# Designing a minibinder against a DUF4242 domain-containing protein

The target is a DUF4242 domain-containing protein from Pseudomonadota.

Target sequence: MNLFVIRRPSAWASLQELEAAGAKSAKVAKEQMSGTVSWIRSYVVHEPDGRIGTFCIYEAKDGEAIRDHAKRVGMPGEEFYPVADTVIIRNDPMTAAA

Starting binder sequence: DLYRDLYRFFSVLFDDYDEDEIIRMTERFVRVMRRFKKRGGSEEETARAFARVFRRIEISFGDYDALDRFIFRALYRIYKRNF

In silico complex, binder last:
């Protein structure tokens, strides 16, 4: 499988709305798409329009698997980039979850 | 509002369920979480207890792995926000 960064801009009105979508994302990945997608991490961001968006890091078989997973969950999945390299200077600081 | 938070969460998570099923599940989990209100327990212990409730109502998540843990920790956050 290959590593991808997935951009999902402004898809949620609040962190609580994203929380439910995240739970659905996990359920779909486990129950329907085991072996074709694997969720690694996400960066949940405040968008300029006041909504919530994400940068999600996934392993996936291909870009079609990313689209299929997003379609099953009901979230954006058309903007993604294969990762050429990963550069880590230090570990992410822990951020408070809502 | 606990009922509202749970209803919205279950409606997204189980989008193939009809409204009556979502309402029944929501009402059941409101009762479960209120009973848990007075218990001590870690986030992990509480999340596992929530997973056992789903198994009793025939919602299959399989074993308690990292993805299941994510789902049930989301329920724990709803619980903590309301208690």
């Amino acid at each position: 499988m290959n590593l991808f960064v997935i951009r999902r801009p402004s898809a949620w009105a609040s962190l609580q709305e994203l929380e439910a979508a995240g739970a659905k994302s996990a359920k779909v990945a486990k129950e329907q798409m085991s072996g074709t997608v694997s969720w690694i991490r996400s960066y949940v961001v405040h968008e300029p329009d006041g909504r919530i968006g994400t940068f999600c890091i996934y392993e996936a078989k291909d870009g079609e698997a990313i689209r299929d997973h997003a379609k099953r969950v009901g979230m954006p999945g058309e903007e993604f980039y294969p990762v050429a390299d990963t550069v880590i200077i230090r570990n992410d600081p822990m951020t408070a979850a809502a | 509002d606990l009922y509202r938070d749970l209803y919205r969460f279950f409606s997204v998570l189980f989008d193939d369920y009809d409204e009556d099923e979502i309402i029944r599940m929501t009402e059941r989990f409101v009762r479960v979480m209120r009973r848990f209100k007075k218990r001590g327990g870690s986030e992990e212990e509480t999340a596992r207890a929530f997973a056992r409730v789903f198994r009793r109502i025939e919602i299959s998540f399989g074993d308690y792995d990292a993805l299941d843990r994510f789902i049930f920790r989301a329920l724990y956050r709803i619980y903590k926000r309301n208690f």

All structures and binding outcomes here are computational predictions, and none comes from an experiment.

## Helix 1 and the target's alanines

Round 1 makes the change V12D in the starting binder, which serves as the reference, meaning the best design so far. Following this change, the target is predicted to be bound far more weakly. The binder's V12, in helix 1, rests against target A20, and with aspartate there the binder has no reliable bound position. An alanine methyl group offers nothing to a charge, so the likely cost is stripping water from the carboxylate without compensation.

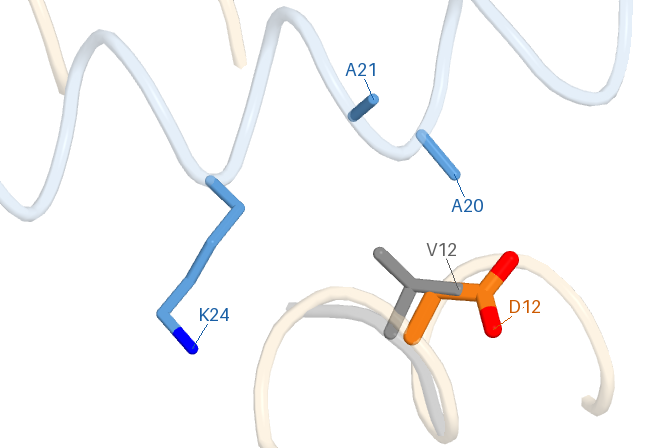
V12D laid onto the earlier design's pose, with the old side chain in gray, the new one in orange, and target A20, A21 and K24 in blue. Throughout, dashed lines are the polar contacts of just the one model drawn; the text counts only contacts that most of the models share.

Round 2 tries F9Y. Note that this change greatly weakens predicted affinity relative to the reference. F9, also in helix 1, lays its ring against target A20 and A23, whereas the variant cannot be placed with confidence. Tyrosine adds only a hydroxyl, which may land where it has neither room nor a hydrogen-bond partner.

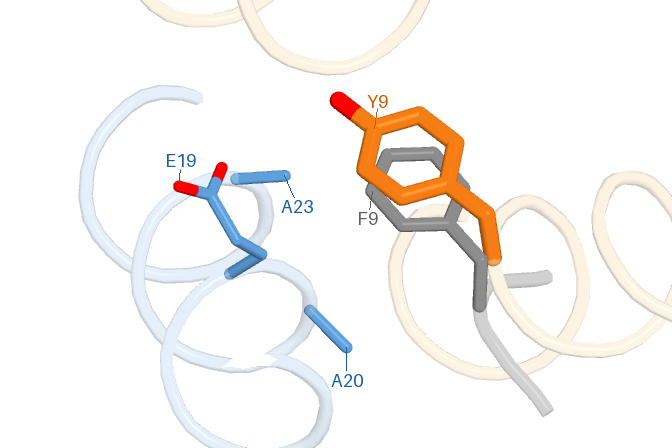
F9Y beside target E19, A20 and A23.

## Helix 4 and the loop before it

Round 3 combines D68W, A74H and R77D in helix 4. The predicted binding outlook is strongly negative. In the reference, D68 forms a salt bridge with target K30, A74 only grazes target E19, and R77 lies against that same glutamate. No convincing complex emerges for the variant. Losing a salt bridge and setting an acid beside an acid are both plausible costs, but the three changes cannot be judged separately.

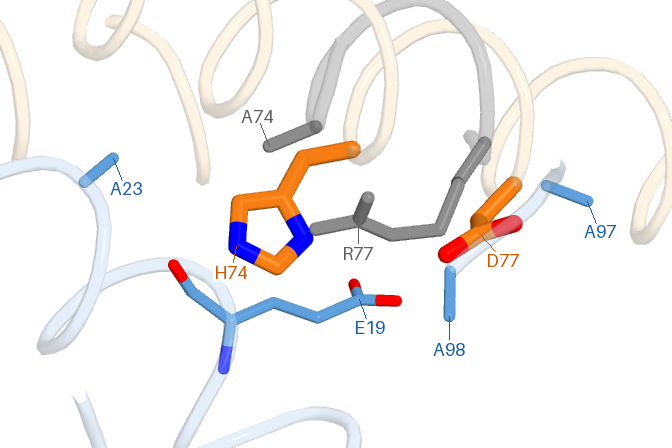
R77D and A74H with target E19, A23, A97 and A98.

Round 4 tests D65Y. Modeling suggests that the binder loses affinity, though by less than in the preceding rounds. D65 sits in the loop before helix 4 and makes its own salt bridge to target K30. The tyrosine variant's placement is uncertain, but a neutral ring cannot supply that charge pairing, which probably accounts for the loss.

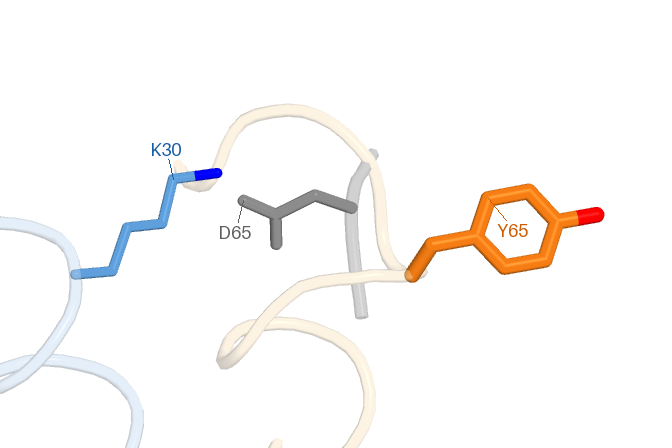
D65Y laid onto the earlier design's pose, next to target K30.

Round 5 introduces R81P. In this mutant, predicted binding is sharply diminished. R81, near the end of helix 4, touches target Q16 and forms a salt bridge with target E19; with proline, no dependable binding mode appears. Proline has no charge and lacks the backbone NH that a helix uses for hydrogen bonding, so it may damage both the contact and the local structure.

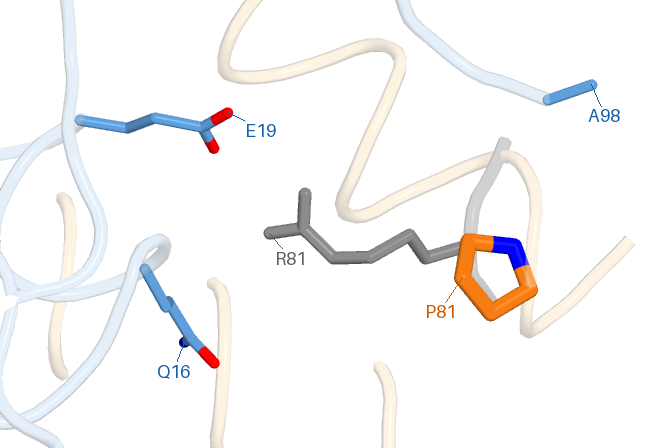
R81P with target Q16, E19 and A98.

## The nonpolar center and its charged borders

Round 6 brings together F14Q, D65E and F70V. Following these changes, the target is expected to be bound far less well than by the reference. There, F14 in the loop after helix 1 leans on target K27, D65 pairs with target K30, and F70 in helix 4 covers target G22, A23 and W39. The variant's contacts are unresolved. Glycine leaves a hollow on a helix that a large ring can fill and valine may not reach, although the other two changes could also contribute.

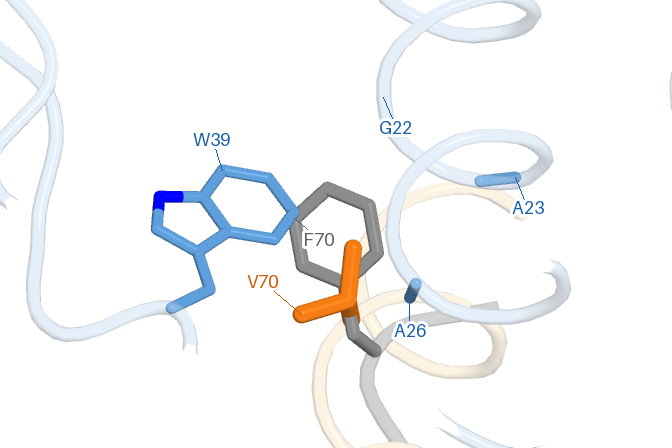
F70V facing target G22, A23, A26 and W39.

Round 7 applies L13D, F70Y and I71E. Note that this set severely weakens predicted affinity. L13 in helix 1 and I71 in helix 4 both meet target A23 and K27, and I71 also reaches target A26. Acids might seem suited to the nearby lysine, yet the variant finds no stable placement in the model. A reasonable inference is that charges sit badly over the alanines, while the effect of the hydroxyl at binder position 70 stays unknown.

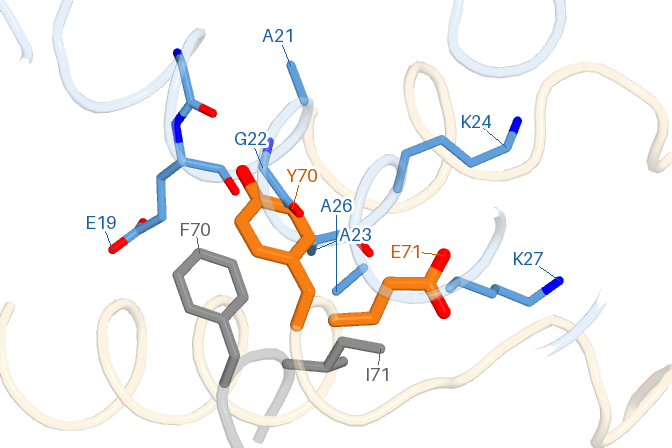
F70Y and I71E laid onto the earlier design's pose, among target residues including G22, A23, A26 and K27.

Round 8 makes the change V12E. Its computed binding outlook is much poorer than that of the reference. Valine's contact with target A20 gives way to a complex too uncertain to read. Glutamate reaches one carbon farther than the aspartate of round 1 and also does badly, suggesting that extra length does not make an acid acceptable here.

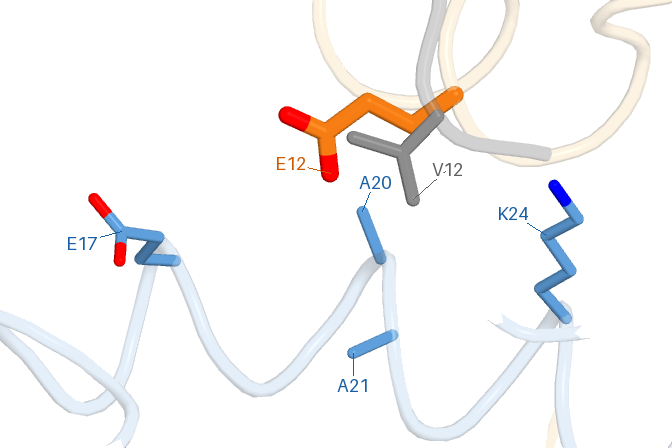
V12E near target E17, A20, A21 and K24.

Round 9 combines F9Y, L13A and F14N. Modeling suggests that the binder loses a great deal of affinity. The original side chains form a nonpolar strip along target A20, A23 and K27, and the variant yields no trustworthy interface. F9Y alone already causes a large predicted loss, so this round says little about shortening L13 or making position 14 polar.

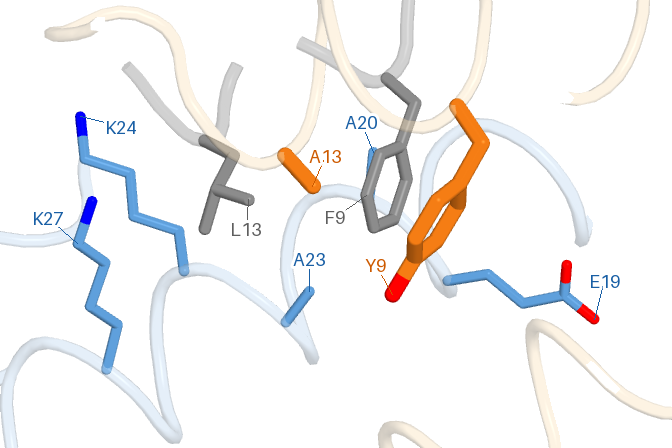
F9Y and L13A with target E19, A20, A23, K24 and K27.

Round 10 tries V12M. For this mutant, computed binding is diminished, though less severely than with either acid. Methionine keeps the nonpolar character that valine presents to target A20, but the binder's position again becomes uncertain. The three replacements together suggest that both polarity and shape matter, with compact valine fitting better than a long, flexible chain.

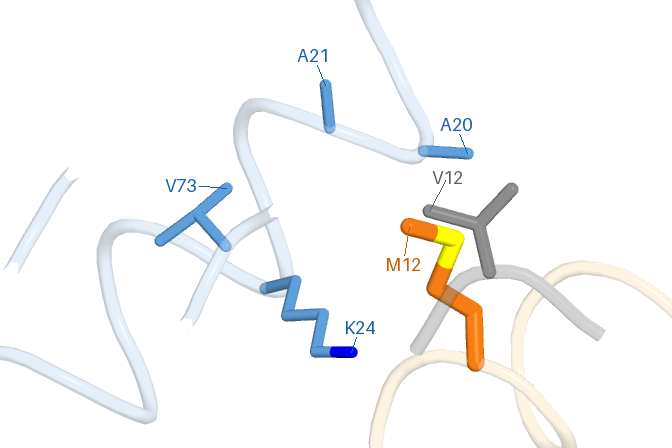
V12M alongside target A20, A21, K24 and V73.

Round 11 tests F14Y, F61L and R77E. Following these changes, the target is predicted to be held much more loosely than by the reference. F14 originally touches target K27, the loop residue F61 makes a backbone hydrogen bond to target K30, and R77 contacts target E19. No new contacts can be assigned reliably. Repulsion between binder E77 and target E19 is one candidate cause. Leucine could in principle keep the backbone bond, though it might reshape the loop.

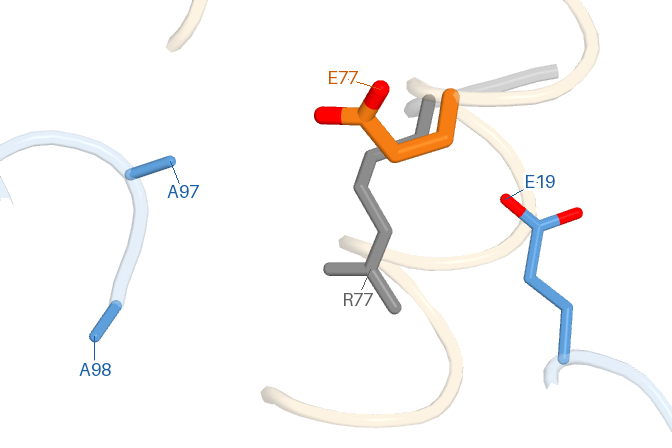
R77E with target E19, A97 and A98.

Round 12 groups F9W, F61L and R77Y. Note that together they greatly reduce modeled affinity. They enlarge the ring over target A20 and A23, alter the loop beside target K30, and remove a positive charge near target E19. With no credible complex to inspect, the contacts cannot tell us which matters most.

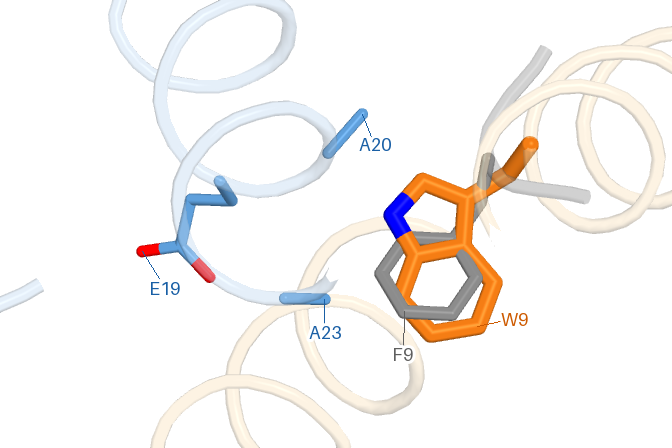
F9W beside target E19, A20 and A23.

Round 13 introduces R81Y. The predicted binding outlook is negative, though less so than for proline. Arginine's contacts with target Q16 and E19 have no clear counterpart in the variant, whose placement is doubtful. Tyrosine suits a helix better than proline does, but neither can form the salt bridge, which points to the positive charge as useful in itself.

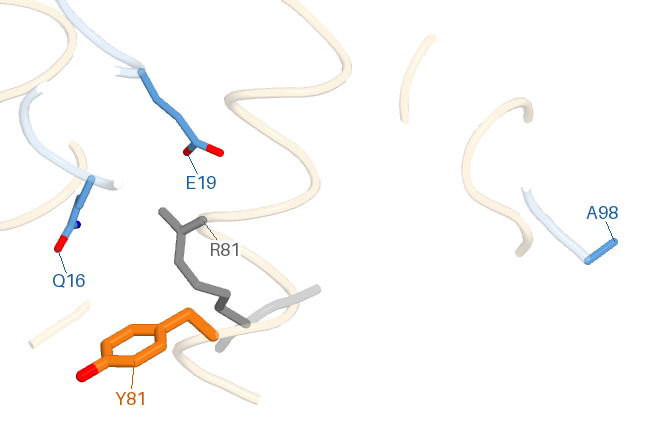
R81Y near target Q16, E19 and A98.

Round 14 makes the change L13F. Modeling suggests a large loss of affinity against the reference. Leucine fits against target A23 and K27, whereas phenylalanine leaves the binder without a well-defined bound position. Both are hydrophobic, so the likely problem is shape: a broad, rigid ring may not fit where the branched chain does.

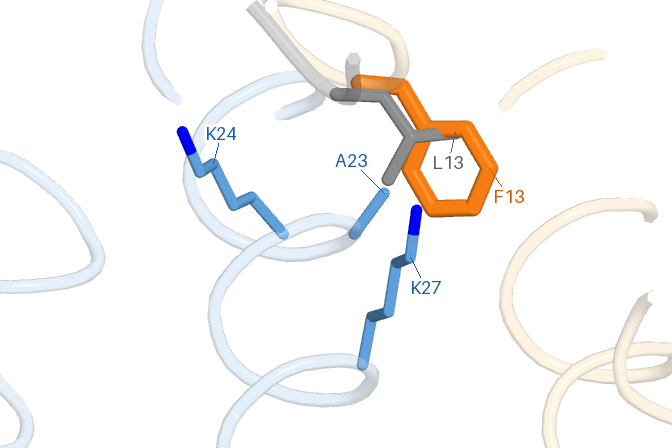
L13F facing target A23, K24 and K27.

## Along the target helix from E19 to K30

Round 15 combines F9W, F14R and L67Y. In this mutant, predicted binding is roughly preserved, and the starting design remains the reference. W9 keeps the contacts with target A20 and A23. R14 still lies against target K27, although this brings like charges together. In helix 4, Y67 retains leucine's contacts with target A26 and K30, adds target A29 and W39, and hydrogen-bonds to the backbone of that tryptophan.

Elsewhere, binder R55 comes close to the similarly charged target K30, F70 loses target A23, and R77 no longer rests on target E19. Gains and costs may cancel. Tryptophan is evidently tolerated at position 9 in this company, so size alone is unlikely to explain the F9Y result.

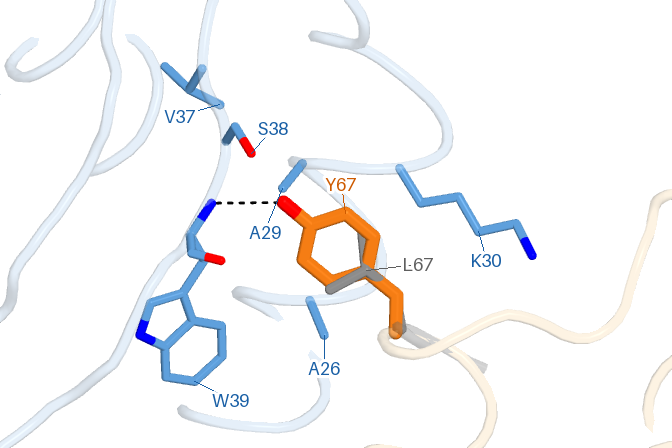
L67Y with target A26, A29, K30, V37, S38 and W39.

Round 16 tries A74L. Following this change, the target is predicted to be bound better than by the reference, and the variant becomes the new reference. Alanine at this helix 4 position scarcely reaches target E19, while leucine settles against both target E19 and A23. It probably fills a gap, covering the alanine and the carbon portion of the glutamate.

The surroundings adjust too. The binder's loop residue D63 gains a salt bridge to target K30, while F70 gives up target A23 and R77 stops lying against target E19. The improvement belongs to A74L, but part of it may be indirect.

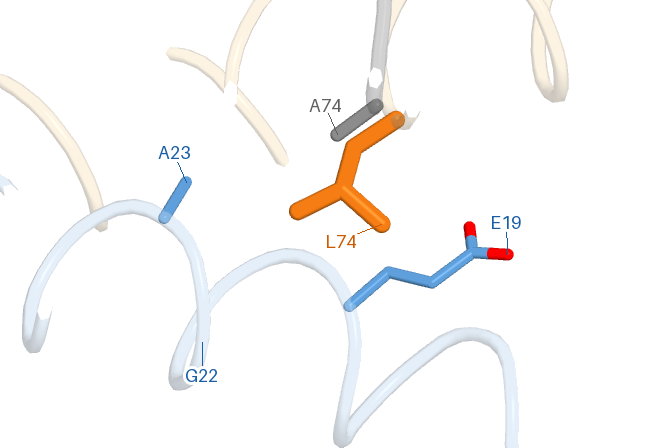
A74L against target E19, G22 and A23.

Round 17 tests L67E on the design carrying A74L. Note that this change improves predicted affinity, so it too is carried forward. Glutamate touches target A26 and K30 just as leucine does, and the contacts alone do not explain the gain. No salt bridge is seen for it. It may benefit from looser attraction to the lysine, or suit a partly exposed site better than leucine.

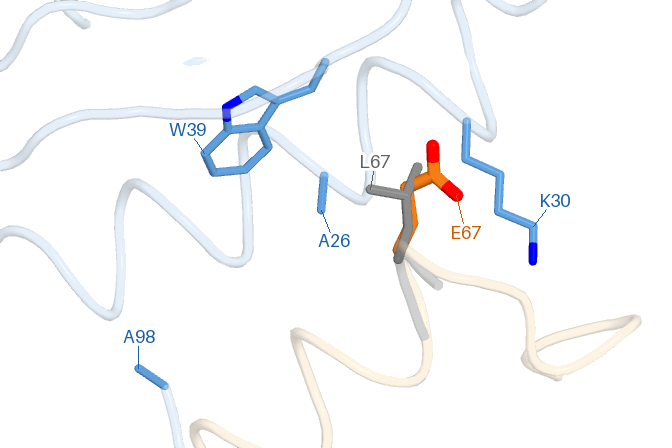
L67E with target A26, K30, W39 and A98.

Round 18 applies F14L, F61I and E67F. The computed binding outlook is strongly negative, and the reference keeps only A74L and L67E. The changes affect the ring on target K27, the loop residue whose backbone bonds to target K30, and the acid beside target A26 and K30. The variant cannot be positioned reliably. Losing the acid may contribute, but round 15 accommodates a ring at position 67, so the two loop changes are also suspects.

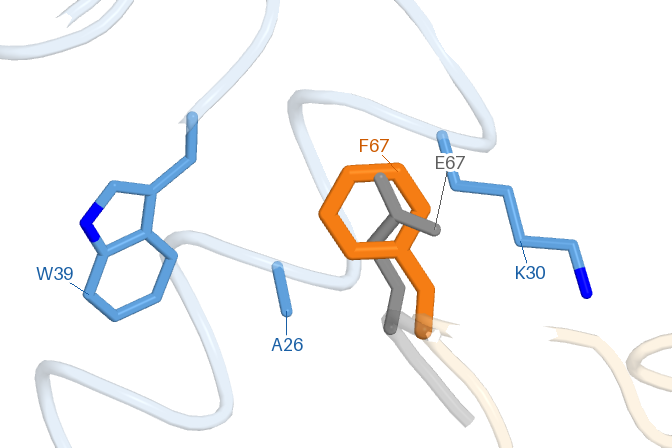
E67F beside target A26, K30 and W39.

Round 19 combines D5E, D15S and S60D. Modeling suggests that the binder gains affinity, and all three changes enter the reference. In the loop after helix 1, D15S trades a salt bridge with target K24 for a hydrogen bond, and binder V12 now touches that lysine as well. Position 5 in helix 1 only brushes target Q16 before and after, and loop position 60 has no consistent target contact in either form.

The smaller serine may let the lysine settle against V12, while the added acid at position 60 could act at a distance. No variant separates these changes, so none can take the credit alone.

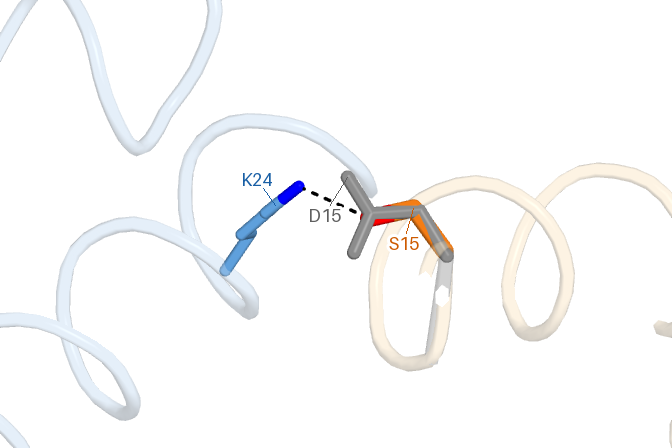
D15S next to target K24.

## The interface as a whole

The best design overall is the one from round 19, carrying D5E, D15S, S60D, L67E and A74L. It is predicted to bind far better than the starting design, and its interface is modeled with confidence.

Final binder sequence: DLYRELYRFFSVLFSDYDEDEIIRMTERFVRVMRRFKKRGGSEEETARAFARVFRRIEIDFGDYDAEDRFIFRLLYRIYKRNF

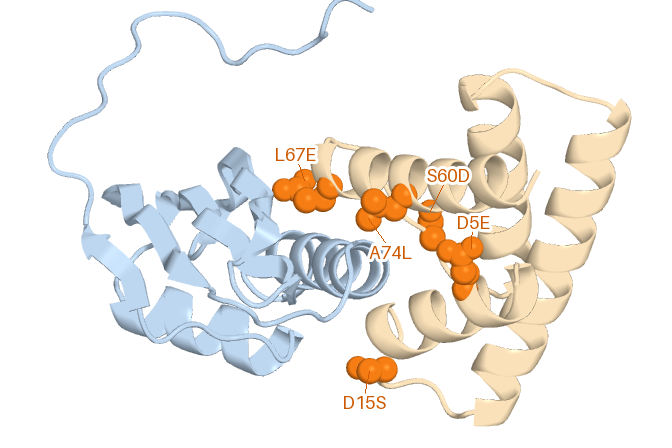
The whole final complex, with the target in pale blue, the binder in pale orange, and side chains that differ from the start as orange spheres.

The predictions favor a closely fitted nonpolar surface over the target's small residues A20, G22, A23 and A26. On the binder, that means F9, a compact V12 and a branched L13 from helix 1, together with F70, I71 and L74 from helix 4. F70 also reaches target W39, and F14 covers target K27. The evidence is most direct for positions 9, 12, 13 and 74, each of which is tested alone.

Around that center, the predictions favor polar partners for the target's charges. Target K30 takes salt bridges from binder D63, D65 and D68 and a backbone hydrogen bond from F61, with E67 alongside. Target E19 pairs with binder R77 and R81. For target K24, a hydrogen bond from the small, neutral S15 appears sufficient.

The predictions disfavor an acid or methionine at binder position 12, tyrosine at 9, phenylalanine at 13, and loss of the charges at 65 and 81. Acids at 13, 71 or 77 and replacements for F61 or F70 also deserve caution, although they appear only in combined changes.